# Nanobody contacts with a DivIVA domain-containing protein

The site considered here, on a DivIVA domain-containing protein from Streptosporangiaceae, posed a problem of mixed chemistry. Leucines lay among acidic and basic side chains on a surface of helices and loops, so a binder had to cover nonpolar groups without stranding the charges beside them. Every structure and outcome below was predicted computationally, and no binding was measured.

Target sequence: MRDRHLVDDVNEPASRYAFDVVMRGYDRHLVHDLLQRVEKTLTGTANELERITPDAIRMAKLKVAFRGYHRSQVDAALLDCVRRLEKA

Starting nanobody: EVQLVESGGGLVQAGESLRLSCAASGSTSGISFTGWYRQPPGKQREGVAAIDRADITAYAESVKGRFAISKANAKNTVYLQMNSLRPEDTAVYYCKVTADGRDYWGQGTQVTVSS

Folding the sequences together gives this model.
């Protein structure tokens, strides 16, 4: 059974998503930065240049790191982000 | 601390192109977000384009399709390619970075577009 890590190393107390840390997963800082922009956009606190769109998420190229977040888990979270942004 | 130097501004005719550069030095490893802003004569500073650590870009509506932001990570430099310039693009252009939660600004470079 694989242990899961919350996205709490970036200190987001109410983090919506949790990901396993695995070998050759997505770079954790890049995932965190992307999810922060999504939350800023959804809460209306992103400025014009910080706002992110569903298309930008679909085109994002997340680098793979030696130890990173489980890729399929992140992909599912990003799909959820797309749905949330389209519903808003 | 991060120091920023903008360059590449100047006087051009409408329809021409310019490329601005923003070279970062100092403690650059923490840079997560770089943006270009501009202040037209007599107006407030406004956002133009930005690029984040994952190369996700954003543009103001007034420049989409004409301006392109890019970066050269090995040089700690961010570029703004400005095509099809218009007189209303006349402004002082500033580079801003966000590093470790703090914002740093360059001194600005003047772009003047004549008709």
């Amino acid at each position: 059974m694989r242990d899961r890590h919350l996205v709490d190393d970036v200190n987001e107390p109410a983090s919506r998503y949790a990901f396993d840390v695995v070998m050759r997963g997505y770079d954790r800082h890049l995932v965190h930065d992307l999810l922060q922009r999504v939350e800023k956009t959804l809460t209306g606190t992103a400025n014009e240049l910080e706002r992110i769109t569903p298309d930008a998420i679909r085109m994002a190229k997340l680098k793979v790191a030696f130890r990173g977040y489980h890729r399929s888990q992140v992909d599912a979270a990003l799909l959820d982000c797309v749905r949330r942004l389209e519903k808003a | 601390e991060v120091q920023l130097v903008e360059s590449g501004g100047g006087l051009v005719q409408a329809g021409e192109s310019l490329r601005l550069s923003c070279a970062a030095s100092g403690s650059t490893s923490g840079i997560s977000f770089t943006g270009w802003y501009r202040q037209p004569p007599g107006k407030q500073r406004e956002g133009v384009a930005a690029i984040d650590r994952a190369d996700i870009t954003a543009y103001a509506e007034s420049v989409k399709g004409r301006f392109a932001i890019s970066k050269a990570n090995a040089k700690n430099t961010v570029y703004l390619q400005m095509n099809s310039l218009r007189p209303e693009d006349t402004a002082v252009y500033y580079c801003k970075v966000t590093a470790d939660g703090r914002d740093y600004w360059g001194q600005g470079t003047q772009v003047t577009v004549s008709s």

Both chains were numbered sequentially, without an antibody numbering scheme. At the start, binder F33 in CDR1 lay against target L49 and E50, and framework Y37 also met that leucine, as did CDR2 residues A50 and A58. Elsewhere in CDR2, D52 formed a salt bridge with target R37, R53 formed one with target D33 while resting on L30, and I56 covered target L34, I52 and A60. Each mutant was made from, and compared with, the best design up to that point, termed the parent sequence.

## CDR2 and the helical face

D52S with R53A, set against the parent sequence, gave a tie in predicted binding. The changes removed the charges that paired with target R37 and D33, and the mutant could not be placed reliably. The contacts did not explain the tie, and the parent was kept.

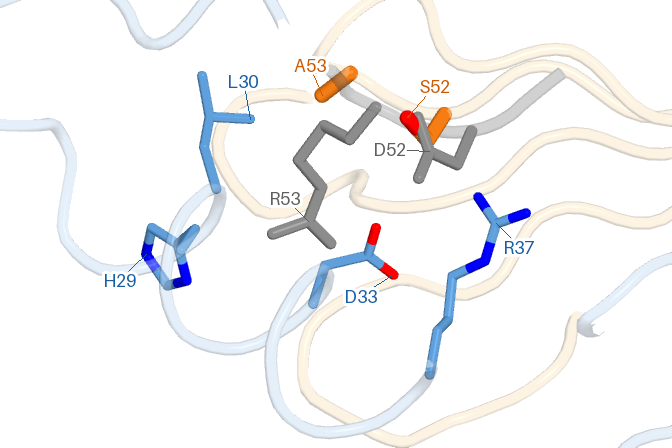
Binder changes D52S and R53A near target L30, D33 and R37, with old side chains gray, new ones orange and target residues blue. Here and below, any dashes link polar atoms that lie close in one sampled model; only those that persist from model to model count as bonds in the text.

By the model's reckoning, the I56D and A58M mutant was a weaker binder than its parent. Its pose was uncertain. Aspartate may have been ill suited to target L34, I52 and A60, or methionine too long beside target L49.

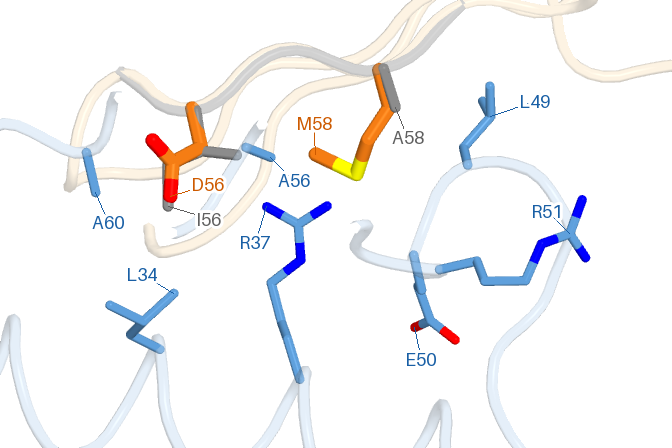
I56D and A58M, laid onto the parent's pose, near target L34, L49 and A60.

Predicted binding improved with S32Y and A54L, and both were carried forward. Binder A54 had only grazed target L30, K61 and L62, whereas leucine settled against L30, L34 and L62, plausibly burying more nonpolar surface. In CDR1, tyrosine added a light contact with target Q36 to serine's with D33. Binder I56 meanwhile loosened from target A60.

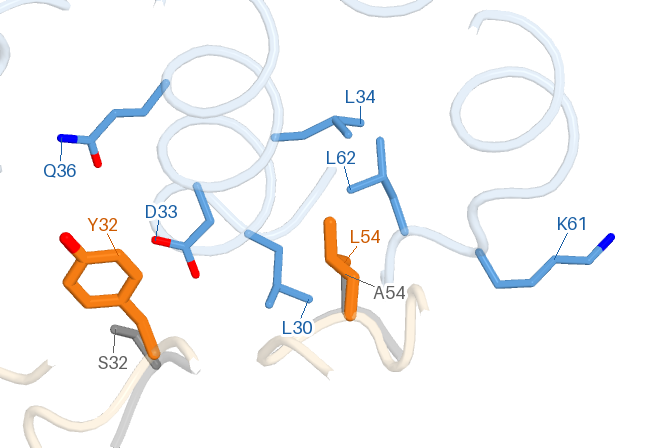
A54L and S32Y near target L30, D33, L34, Q36 and L62.

For D52E with L54F, the predicted advantage lay heavily with the parent. No dependable pose emerged. The longer acid may have misaligned the salt bridge to target R37, or the rigid ring may have crowded the target's leucines.

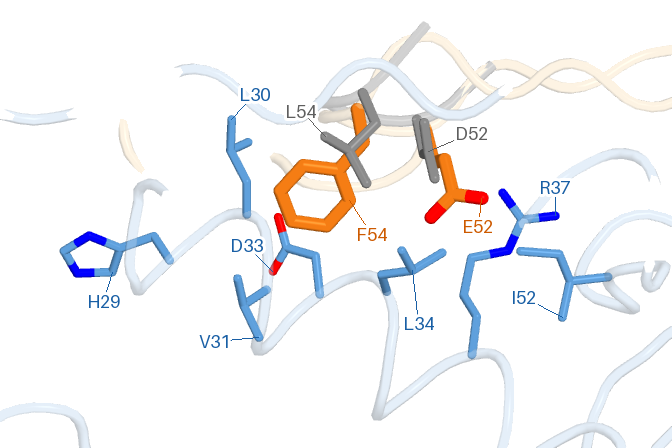
L54F and D52E, laid onto the parent's pose, near target L30, L34 and R37.

## The loop around target L49

The model judged the A58S mutant a stronger binder, and it became the parent sequence. Serine kept alanine's contact with target L49 and added a hydrogen bond to that residue's backbone. Since this was the only change, the small hydroxyl, satisfying a main-chain group in the loop, was the likely source of the gain.

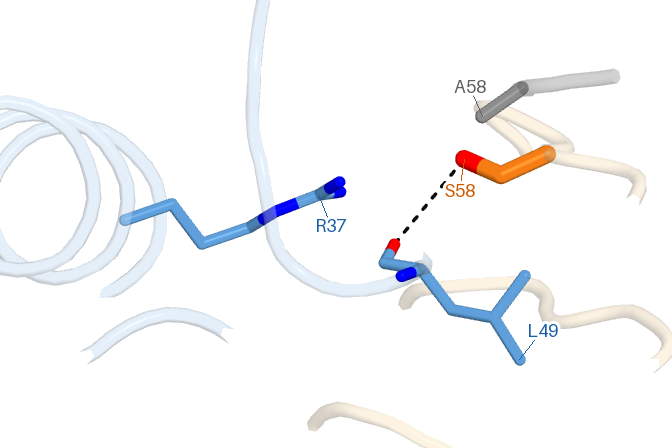
A58S near target L49 and R37.

With F33Y and Y59F, computed binding was severely impaired. Binder F33 had lain against target L49 and E50, while Y59 in CDR2 had only brushed L49. Adding a hydroxyl to one ring and removing it from the other left no reliable pose to show which mattered.

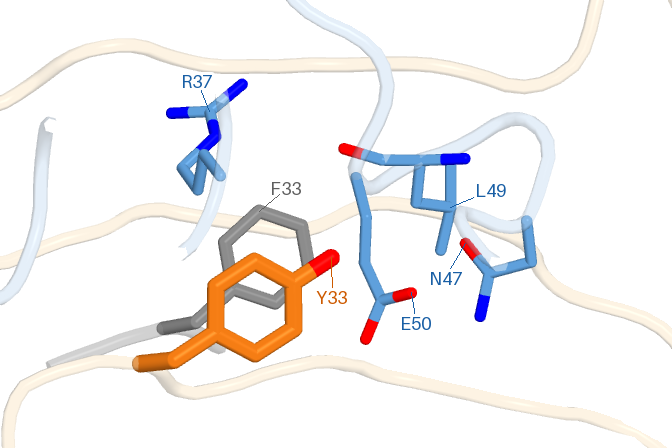
F33Y near target R37, L49 and E50.

## CDR2 along target L30, L34 and A60

L54M with R102S compared unfavorably with the parent in predicted binding. Methionine still met target L30 and L34 but lost L62, suggesting a poorer fit than branched leucine. Binder position 102, in CDR3, had no persistent target contact in either form, though an indirect effect remained possible.

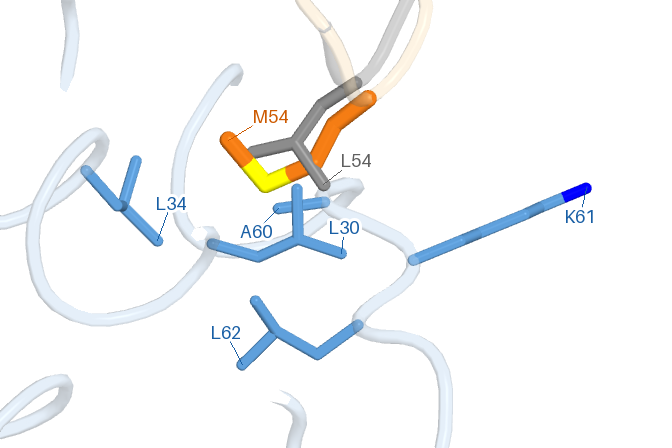
L54M near target L30, L34 and L62.

According to the model, R53N made a weaker binder. Arginine had rested on target L30 and formed a salt bridge with D33, whereas asparagine offered only a hydrogen bond to D33. The shorter, neutral amide was apparently an incomplete substitute.

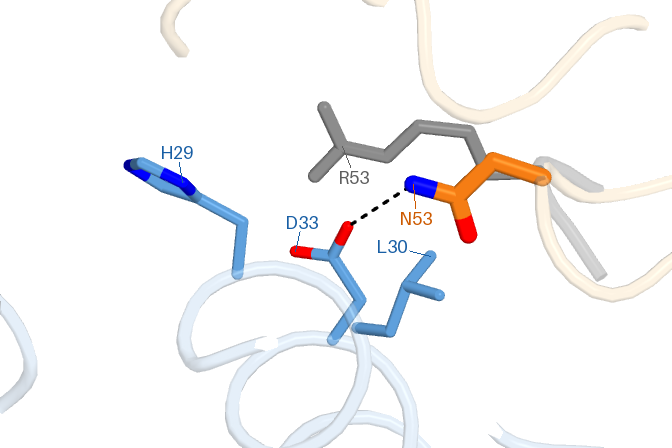
R53N near target H29, L30 and D33.

Expected binding fell sharply with I56N and Y104H. Binder I56 had by then made only glancing contact with target R37, I52, A56 and A60, and Y104 in CDR3 had no stable contact. The mutant's placement was uncertain, and an amide on this largely nonpolar patch was one possible cause.

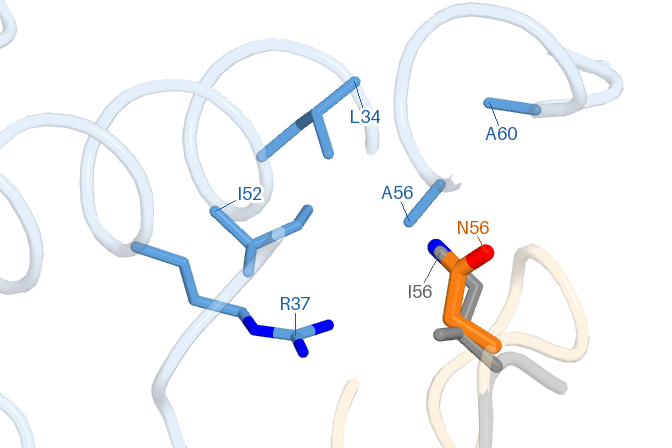
I56N near target R37, I52, A56 and A60.

For I56L with K96Y, the predicted advantage went to the mutant, and both changes were retained. Leucine exchanged isoleucine's scattered light contacts for a firmer seat on target A60, perhaps because it branches farther from the backbone. In CDR3, lysine had skimmed target N47 and E50, while tyrosine skimmed L49. Neither change could be credited alone.

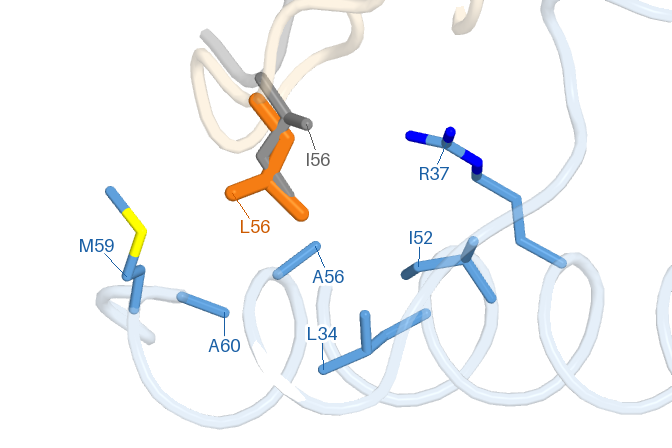
I56L near target I52, A56 and A60.

The L54T mutant was modelled as a weaker binder than this new parent. Threonine kept target L30 but lost L34 and L62, although binder L56 gained contact with target A56. The shorter, partly polar side chain probably left the leucine patch underfilled.

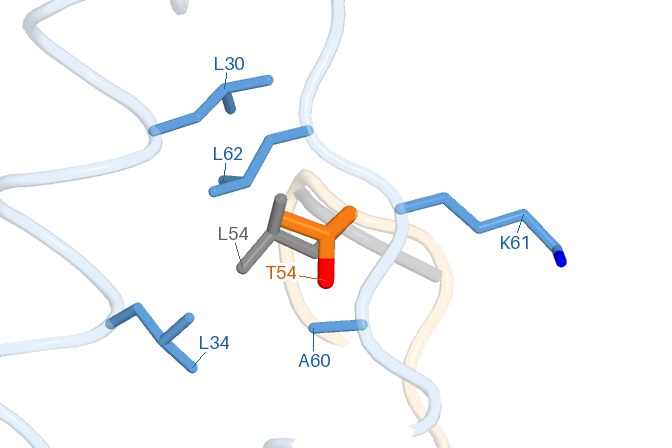
L54T near target L30, L34 and L62.

Predicted binding was greatly impaired by R53N with L54I. Asparagine lay against target L30 and D33, with a hydrogen bond to D33 replacing the salt bridge. Isoleucine kept target L30, L34 and L62 and added A60, but binder S58 no longer nestled against target L49. R53N had been unfavorable alone, yet the contacts did not readily explain so large a loss.

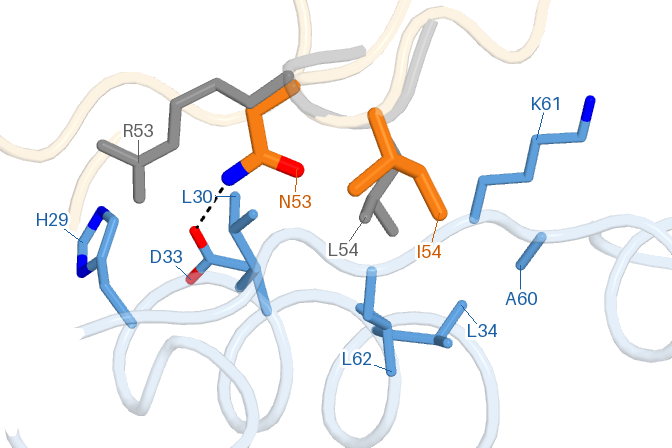
L54I and R53N near target L30, D33, L34 and L62.

Against Y32S with L54S, the parent held a large predicted advantage. Binder Y32 had come to lie firmly on target D33, which serine only grazed, and S54 retained just L30 of the target's leucines. Binder R53 regained target L30, while S58 loosened from target L49. Both serines presumably covered too little surface.

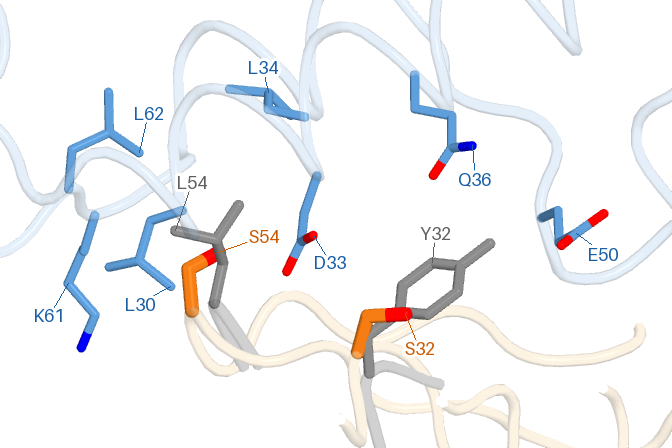
L54S and Y32S near target L30, D33, L34 and L62.

## CDR1 and CDR2 around target R37 and E50

By the model's estimate, the F33R mutant was a far weaker binder. The ring that had covered target L49 and E50 was gone, and no trustworthy pose remained. Although target E50 offered an opposite charge, arginine may have been repelled by target R37 or been costly to bury.

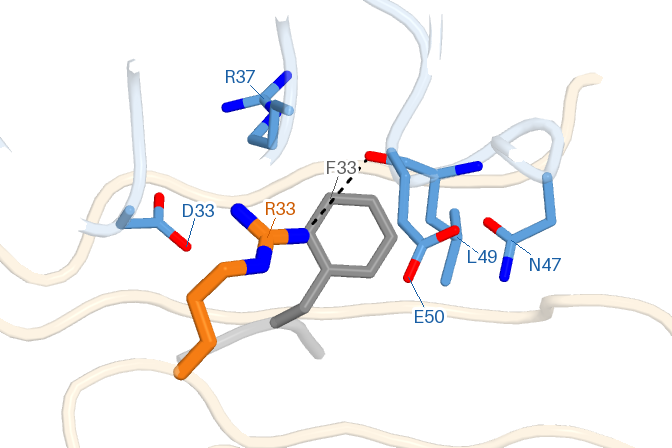
F33R near target R37, L49 and E50.

Computed binding improved with F33M and A99R, which together entered the parent sequence. Methionine gave up target L49 and lay against R37 and E50, where a flexible, uncharged chain could plausibly follow their aliphatic stems. Binder Y32 also gained contact with target E50. Position 99 in CDR3 had no lasting contact before or after, but its contribution was not isolated.

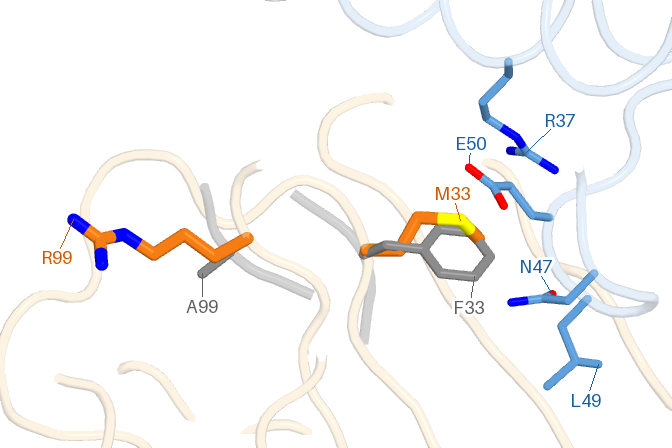
F33M and A99R near target R37, L49 and E50.

Y32W with L56W lost to the parent by a wide margin in predicted binding. Binder Y32 had spanned target D33, Q36, R37 and E50, hydrogen bonding to the last, and L56 had sat on target A60. The mutant could not be positioned with confidence, possibly because tryptophan was too bulky at one or both sites.

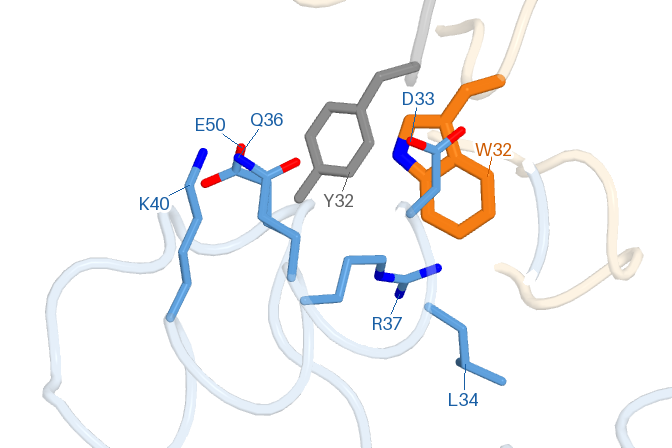
Y32W near target D33, Q36, R37 and E50.

The model rated the Y32T and S58D mutant a much weaker binder. Its pose was unresolved. Threonine probably lacked tyrosine's reach to target E50, and aspartate put a charge where serine had hydrogen bonded to the backbone of target L49.

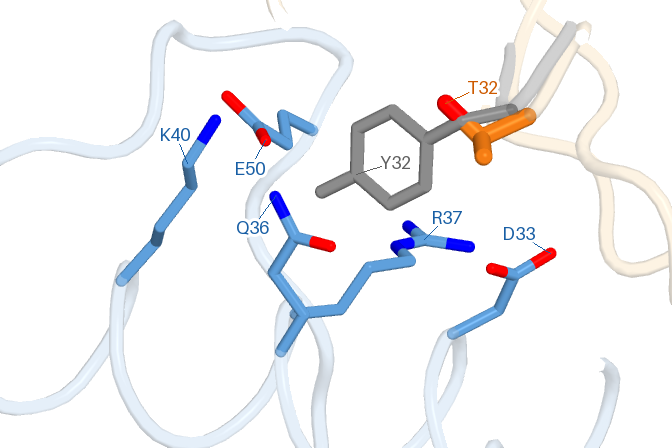
Y32T, laid onto the parent's pose, near target D33, R37 and E50.

With L56D and S58R, predicted binding was badly impaired. No credible pose was found. An acid replaced the leucine on target A60, and a long cation replaced the compact serine at target L49, so either could have disturbed the fit.

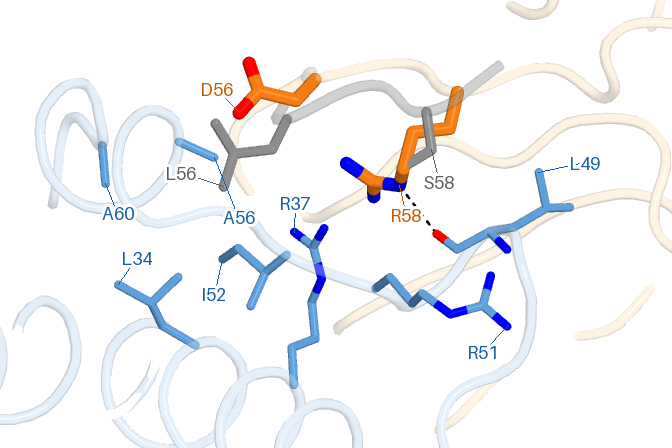
S58R and L56D near target L49, A56 and A60.

## What the target wants from a binder

The best design overall carried S32Y, F33M, A54L, I56L, A58S, K96Y and A99R. It was predicted to bind far better than the starting nanobody, and its interface was modelled with confidence.

Final nanobody: EVQLVESGGGLVQAGESLRLSCAASGSTSGIYMTGWYRQPPGKQREGVAAIDRLDLTSYAESVKGRFAISKANAKNTVYLQMNSLRPEDTAVYYCYVTRDGRDYWGQGTQVTVSS

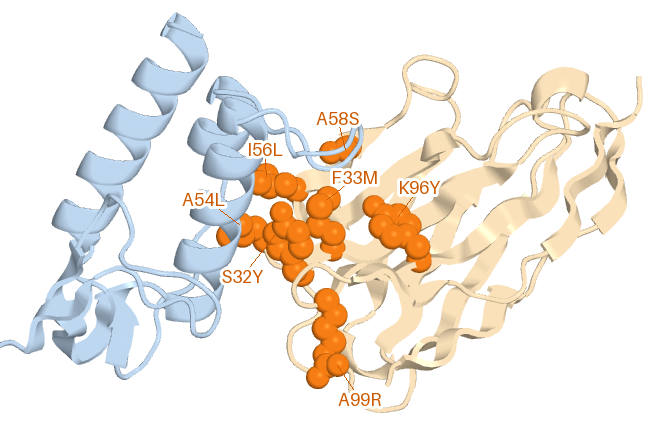
The final complex, with the target pale blue, the binder pale orange and side chains differing from the start as orange spheres.

The predictions favored medium-sized nonpolar side chains in CDR2, with leucine at binder position 54 against target L30, L34 and L62, and leucine at 56 against target A60. At binder position 58 they favored a small hydroxyl for the backbone of target L49, whose side chain was also covered by binder Y37 and A50.

Among the target's charges, the favored design placed binder Y32 across target D33, Q36, R37 and E50, and binder M33 against target R37 and E50. It kept the salt bridges from binder D52 to target R37 and binder R53 to target D33, although the tie on removing both left their necessity uncertain. Binder Y96 and R99 came with improvements but had no established role.

Single changes in the binder argued against arginine at 33, asparagine at 53 and threonine at 54. Paired changes argued more tentatively against replacing Y32 or L54, placing polar or very bulky residues at 56, and placing long or charged residues at 58.